Minibinder variants against an EthD domain-containing protein

The binder covered a surface of the EthD domain-containing protein where helices and strands formed a largely hydrophobic pocket, bordered by glutamates and arginines. All structures and outcomes here came from a structural model, so they are plausible predictions that no experiment has checked.

Target sequence: MFKVVMPIKRKPGMSKAEFEAYYENNHRLIGEKYLRGYAHKYTRRYLHNLVDESGVDQEDPEYDVLLEAWYPDEETFREFLESISTPEITDEIETDEEKFMDRTNMRMYLIQESISDF

Starting binder sequence: GRRFSPAAEASIRRFRGNRAEMRAALRRLIRWHNEGVPPEEALRRLDEEGLLLEAARVVLIEAYEKGLFDELLAQFAPFV

Predicted complex (target, then binder):
């Protein structure tokens, strides 16, 4: 399994609730359209603080969501990237990113898992 | 998995707003690399086409010399 993660911060001026709603109601549909036939899993892991804001000043998490896509292998991931590489498709996806993502620190990471056995 | 140098990583972060231009430049470099074009000539051709962002020179040369095109294309892909 070839697993990638992309931490994403919401656009300045947008609330967390607005960000989550936009992703789940709009951008997710675009992602599903293009990931179909490539990814086995397409997951938005929304991050929330563990502690209550009871009178204590709280900072936002550095990222609002961990976006994950899981592919059978690296070749399938590369085929996916090629499949969305046309100007038409890249314009569609990126035009929608501009509506809700902070695009100043976007990175993609490969997940390497080390699993404990209990 | 090969890694970009720290200078190349900084360049990737700097050019996130130029993803379309970076992808266009990379497609040209991949084609010319496959044709056996030397790196100096490839960069000159990019510059003639207006596709060489000068601050991106470091990461483009590194990708060309190390064969890290796929890794760099992934970093400039649109996010689903």
């Amino acid at each position: 399994m070839f697993k990638v993660v992309m931490p994403i911060k919401r656009k300045p001026g947008m609330s967390k609730a607005e960000f989550e709603a936009y992703y789940e109601n709009n951008h997710r549909l675009i992602g599903e359209k293009y990931l179909r036939g490539y990814a086995h899993k397409y997951t938005r892991r929304y991050l929330h603080n563990l502690v209550d804001e009871s009178g204590v000043d709280q900072e936002d998490p550095e990222y609002d969501v961990l976006l994950e896509a899981w592919y059978p292998d690296e070749e399938t991931f590369r085929e996916f990237l090629e499949s969305i590489s046309t100007p038409e498709i890249t314009d569609e996806i990126e035009t929608d990113e501009e509506k809700f993502m902070d695009r100043t620190n976007m990175r993609m990471y490969l997940i390497q898992e080390s699993i404990s056995d209990f | 998995g090969r890694r970009f140098s720290p200078a190349a990583e900084a360049s990737i972060r700097r050019f996130r707003g130029n993803r379309a231009e970076m992808r266009a430049a990379l497609r040209r470099l991949i084609r010319w690399h496959n044709e056996g074009v030397p790196p100096e000539e490839a960069l000159r051709r990019l510059d003639e086409e207006g596709l060489l962002l000068e601050a991106a020179r470091v990461v483009l040369i590194e990708a060309y010399e190390k064969g890290l095109f796929d890794e760099l294309l992934a970093q400039f892909a649109p996010f689903v």

The 80-residue minibinder placed its tail, P78, F79 and V80, in the pocket, while its helices 1, 2 and 5 met the surrounding surface. Each round mutated the reference, meaning the best design so far.

1. N34->R changed a helix 2 residue with no stable target contact, and F79->A removed a tail ring that lay against target M6, I8, M101, M106 and R107. The variant was annotated as affinity-preserving in the prediction, and the reference stayed. R34 formed a salt bridge with target E82. A79 lost target I8 and R107 but kept the methionines and its backbone hydrogen bonds to target H27 and E97, suggesting that the ring was dispensable.

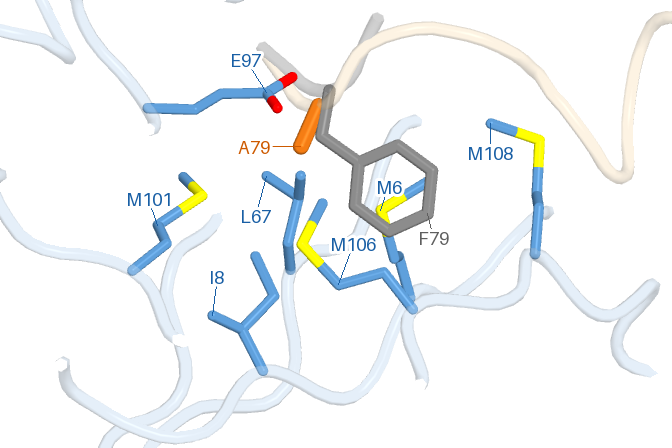
F79->A near target M6, I8, M101 and M106, with the old side chain gray, the new one orange and target residues blue. In every panel, a dashed line is a polar contact in that particular model; the text counts only contacts that most of the models share.

2. D70->Y replaced a helix 5 aspartate that rested against target R78. The call was that predicted binding was flat, so the mutation was set aside. Y70 kept that contact and hydrogen-bonded to target E82. Contacts lost elsewhere, from binder R16 to target M106 and binder P78 to target E94, may have offset the addition.

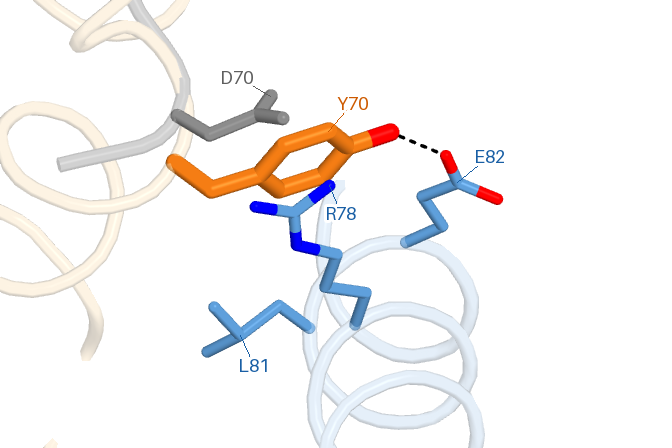
D70->Y beside target R78, L81 and E82.

3. R16->F and Q75->Y were paired. In helix 1, R16 lay along target T104 through R107 and hydrogen-bonded to the M106 backbone; in helix 5, Q75 bonded to the backbone of target M108. The pair was flagged for a large predicted affinity loss and dropped. The model could not place the variant reliably. Aromatic rings probably could not reproduce those hydrogen bonds, though either mutation could have been responsible.

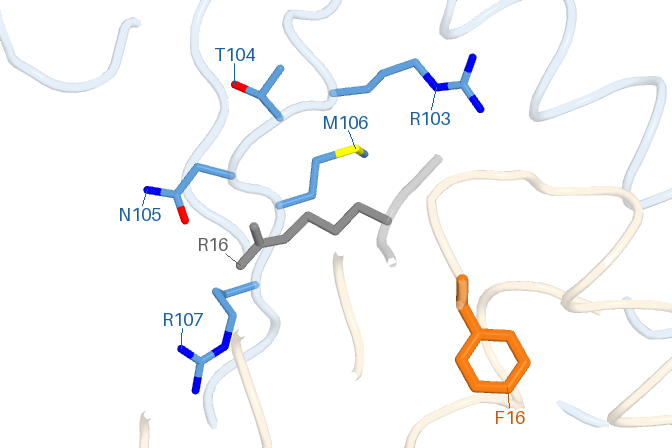
R16->F, overlaid on the reference pose, beside target R103 through R107.

4. F79->N put a small polar amide where the ring had touched target I8 and the pocket methionines. The computed binding call was no change, and the reference stood. N79 kept the methionine contacts and backbone hydrogen bonds, and its side chain bonded to target E97. That bond may have made up for lost hydrophobic contact, or the backbone may have mattered more than the ring.

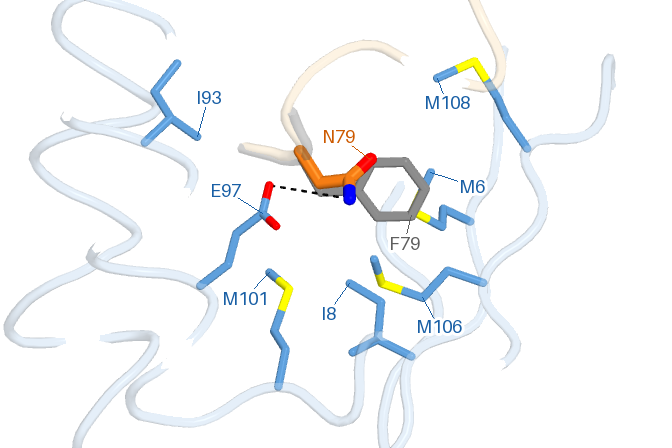
F79->N among target M6, E97, M101 and M106.

5. P78->S and F79->L altered the tail, where the proline touched target I84, T90, I93 and E94 and the phenylalanine sat among the methionines. In silico, affinity declined sharply relative to the reference, and neither was kept. No dependable bound arrangement emerged. Serine lacks proline's rigid, nonpolar ring and may have loosened the tail, but leucine's share was unresolved.

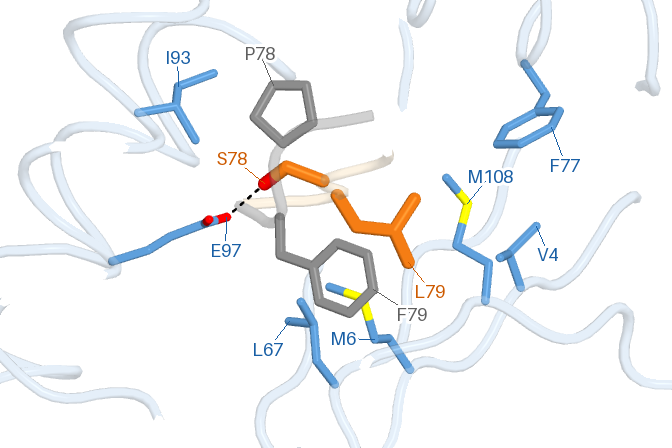
P78->S and F79->L with target M6, F77, I93 and E97.

6. E9->M removed a helix 1 salt bridge to target R107, and P78->A trimmed the proline beside target I84 and I93. The variant was annotated as strongly affinity-lowering by the model and discarded. Its position on the target was uncertain. Losing the charge pair, the proline's stiffness or both could have accounted for this.

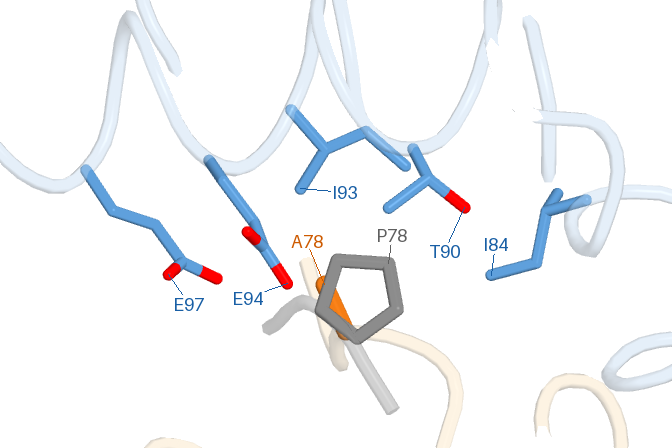
P78->A near target I84, T90, I93 and E94.

7. R19->N replaced a helix 2 arginine that formed salt bridges with target E94 and E97, while F79->L changed the ring among the target methionines. The call was that predicted binding was far down, and the reference held. The model settled on no clear complex. A short, neutral asparagine could not have supplied those salt bridges, a plausible cause, although leucine may also have contributed.

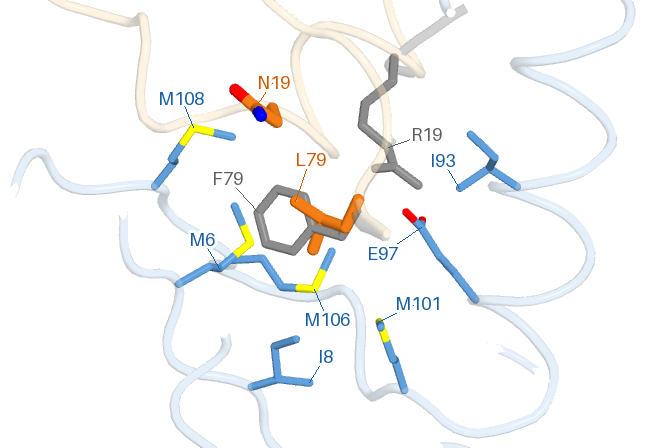
The F79->L and R19->N variant with target M6, I8, E97 and M106.

8. F79->A, at the target methionines, came with V80->I, whose valine touched target G31, L35, F80 and I93. The pair was flagged as a possible no-op for predicted affinity and was not adopted. A79 sat as in round 1, and I80 preserved the valine's contacts, including backbone hydrogen bonds to target Y23 and Y42. The pocket apparently accepted the extra carbon without offering new partners.

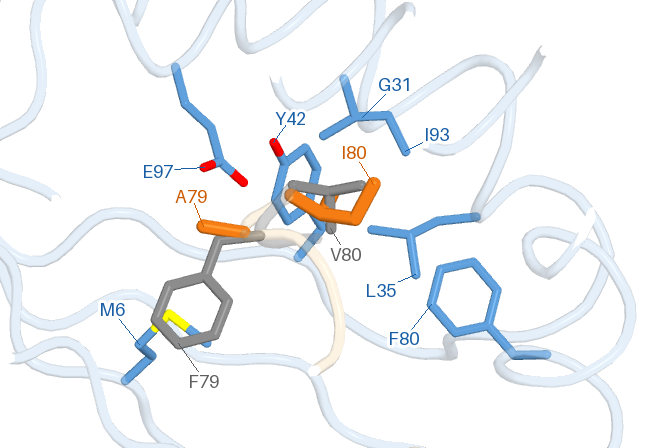
F79->A and V80->I among target M6, L35, Y42 and F80.

9. R27->Y replaced a helix 2 arginine bonded to the backbone of target S85, and P78->W enlarged the residue against target I84, T90 and I93. The computed binding call was a large loss, so both were dropped. The variant had no trustworthy placement. Tryptophan may have been too bulky for the proline's niche, but its effect could not be separated from the tyrosine's.

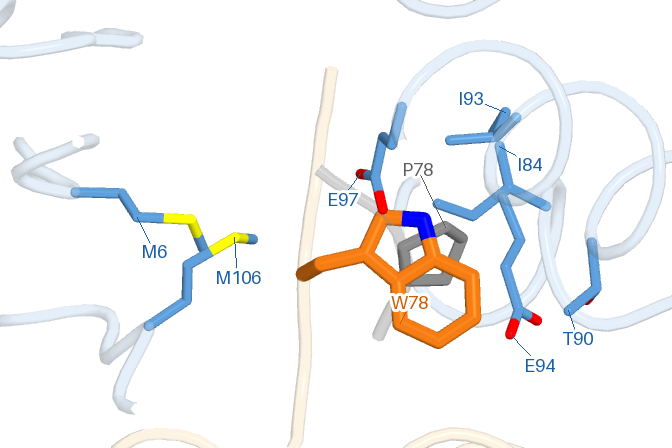
P78->W near target I84, T90, I93 and E94.

10. R13->L removed a helix 1 positive charge close to target R107. In silico, affinity was on par with the reference, which was retained. L13 only grazed target R107. Any repulsion between the arginines had probably cost little.

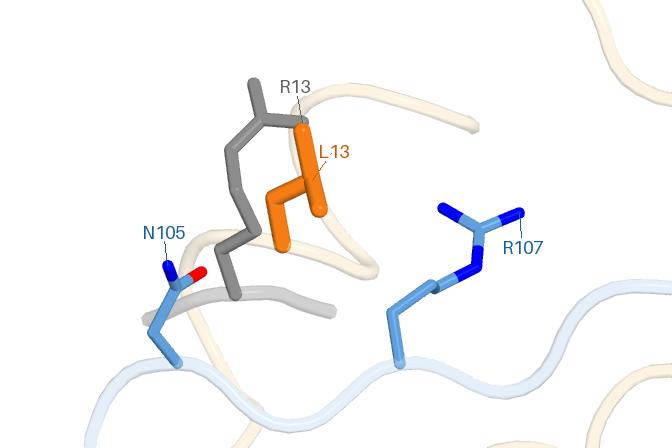
R13->L beside target N105 and R107.

11. P78->K and F79->E put charges in place of the proline against target I84 and I93 and the ring among the target methionines. The variant was annotated as sharply lowering predicted affinity and was rejected. Its binding geometry was unresolved. Burying charges in a largely nonpolar pocket is costly, which, along with losing the proline, offered a likely explanation.

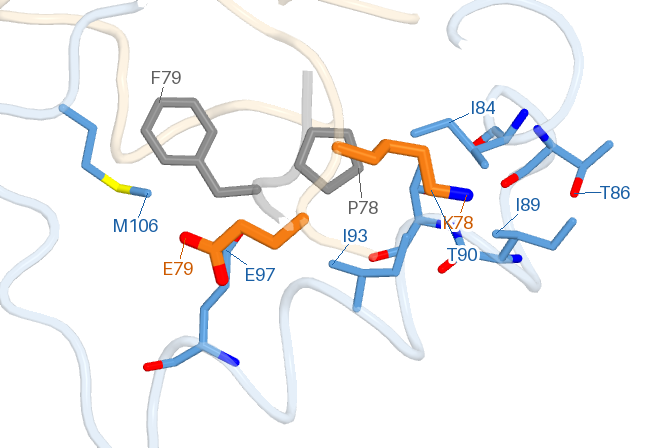
P78->K and F79->E, overlaid on the reference pose, near target I84, I93, E97 and M106.

12. D70->Y, at the aspartate touching target R78, was combined with F79->A, at the ring touching target I8 and the methionines. The call was that predicted binding was up by a wide margin, and this became the reference. Y70 lay against target R78 and hydrogen-bonded to target E82, while A79 kept its backbone bonds. Binder L73 now met target L81, and binder R27 rested on target S85, though binder R16 let go of target M106. Neither mutation had brought a gain in earlier variants, so the smaller tail residue perhaps let the binder settle in a way that favored the tyrosine.

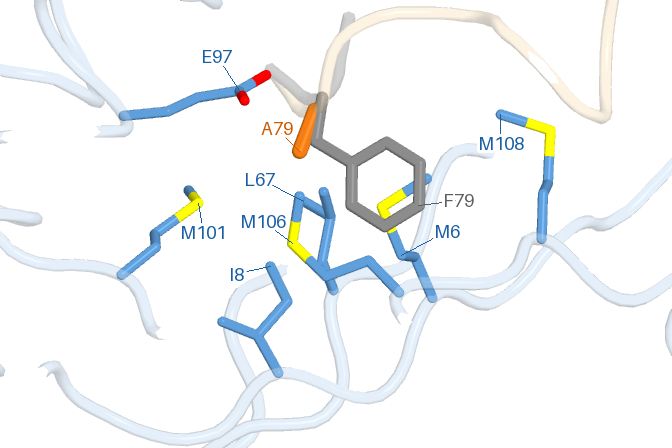
F79->A among target M6, I8, E97, M101 and M106.

13. E71->L replaced a helix 5 glutamate that paired with target R78 while sitting near the like-charged target E74. A79->M lengthened the residue touching target M6, E97, M101 and M106. The pair was flagged for a large computed affinity loss and left out. L71 made no lasting contact, M79 gained no partners, and binder Y70 shifted from target E82 to E74. The lost salt bridge or a pocket now less receptive to bulk could have been responsible.

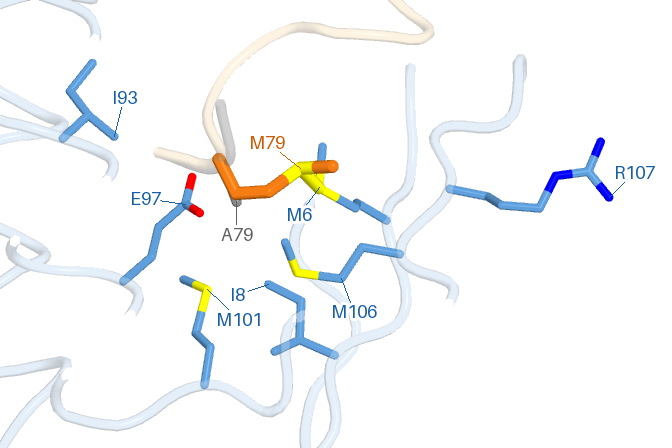
A79->M among target M6, E97, M101 and M106.

14. E71->Q neutralized the glutamate near target R78 and E74 with little change in size. The modelled binding call was a loss, so E71 stayed. Q71 held no stable contact, although binder R19 regained a salt bridge with target E97. Attraction to target R78 seemed to have outweighed repulsion from target E74.

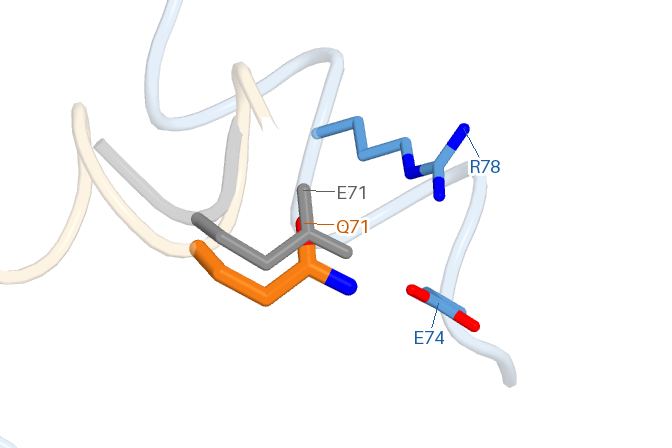
E71->Q beside target E74 and R78.

15. F69->L changed a helix 5 residue that had no persistent contact with the target. In silico, affinity improved over the reference, and the mutation was carried forward. L69 also stayed off the target, so the contacts did not explain the gain. An effect on the binder's own packing next to Y70 was one possibility.

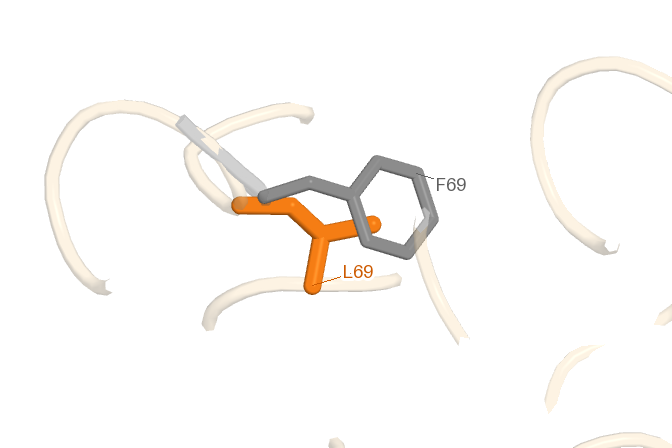
F69->L, with no target residue close enough to be drawn.

16. F15->S in helix 1 and N34->R in helix 2 changed residues that did not consistently touch the target. The variant was annotated as affinity-enhancing in the prediction and became the reference. S15 found no partner, while R34 formed a salt bridge with target E82. That charge pair was a plausible contributor, but it had also formed in round 1 without a net gain, and neither mutation was tested alone.

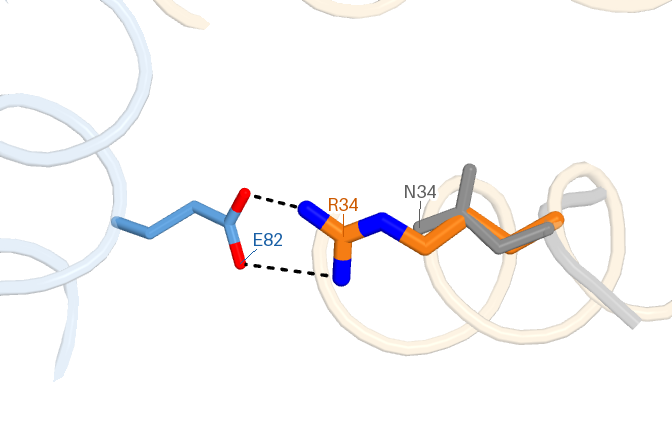
N34->R beside target E82.

17. R2->E reversed a charge in a loop without regular target contact, and A79->P replaced the alanine whose backbone bonded to target H27 and E97. The call was that predicted binding was down, and both were dropped. E2 remained unengaged. P79 kept the packing but lost the bond to target E97, as expected for a residue with no backbone NH. This was a likely cause, though the charge reversal was not excluded.

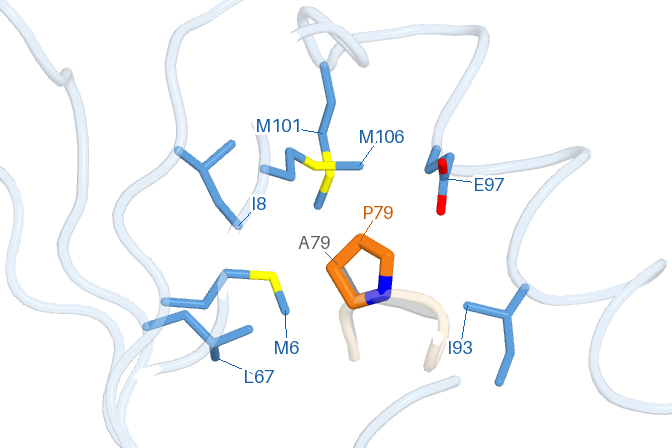
A79->P among target M6, E97, M101 and M106.

18. R34->Q replaced the arginine paired with target E82, and A79->L enlarged the residue among the target methionines. The computed binding call was a large loss, leaving the reference unchanged. Q34 lost the salt bridge, while L79 reached target I8 and kept its backbone bonds. The missing charge, an awkward fit of the branched leucine or both may have outweighed the added contact.

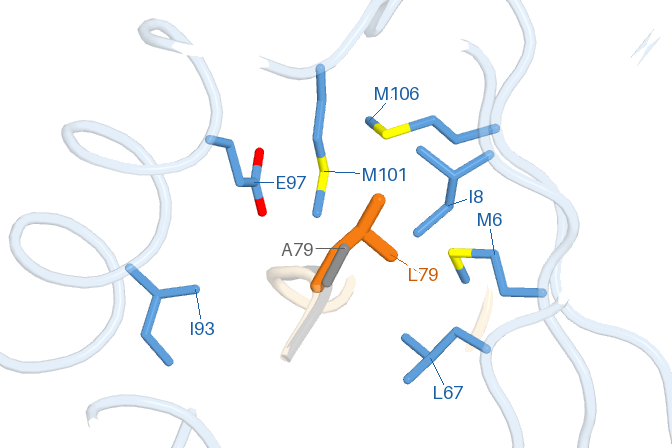
A79->L among target M6, I8, L67 and M106.

The best design overall came from round 16. It carried F15->S, N34->R, F69->L, D70->Y and F79->A, and its predicted binding ranked far above the start, with a confidently modelled interface.

Final binder sequence: GRRFSPAAEASIRRSRGNRAEMRAALRRLIRWHREGVPPEEALRRLDEEGLLLEAARVVLIEAYEKGLLYELLAQFAPAV

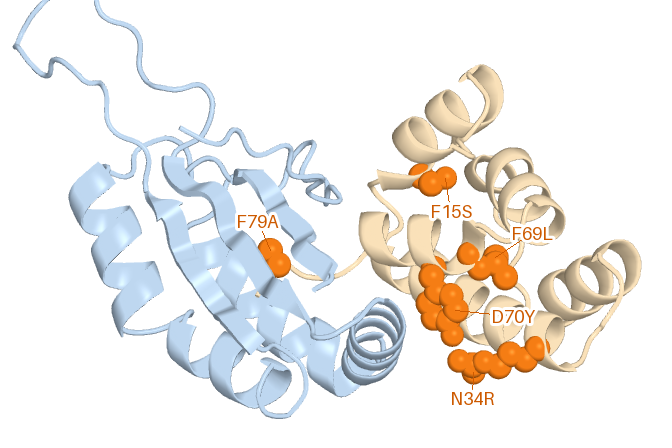
The whole final complex, with the target pale blue, the binder pale orange and side chains that differ from the start as orange spheres.

The predictions favored a binder tail seated in the pocket, with proline at 78 against target I84, T90 and I93, and valine or isoleucine at 80 against target L35 and F80. At binder position 79, they favored a backbone able to bond to target H27 and E97. Phenylalanine, asparagine and alanine were all tolerated there at first, but alanine together with binder Y70 did best.

Around the pocket, the favored design used complementary charges: binder E9 with target R107, binder R19 and R23 with target E94, binder R34 with target E82, and binder E71 with target R78. Binder Y70 spanned target R78 and E82, binder R27 and Q75 supplied hydrogen bonds, and binder L69 helped without direct contact. The predictions argued against neutralizing binder E71. Less certainly, because the mutations came in pairs, they also disfavored replacing P78, putting leucine, methionine, glutamate or proline at 79, removing the binder's charges at 9, 19 or 34, and placing aromatics at 16, 27 or 75.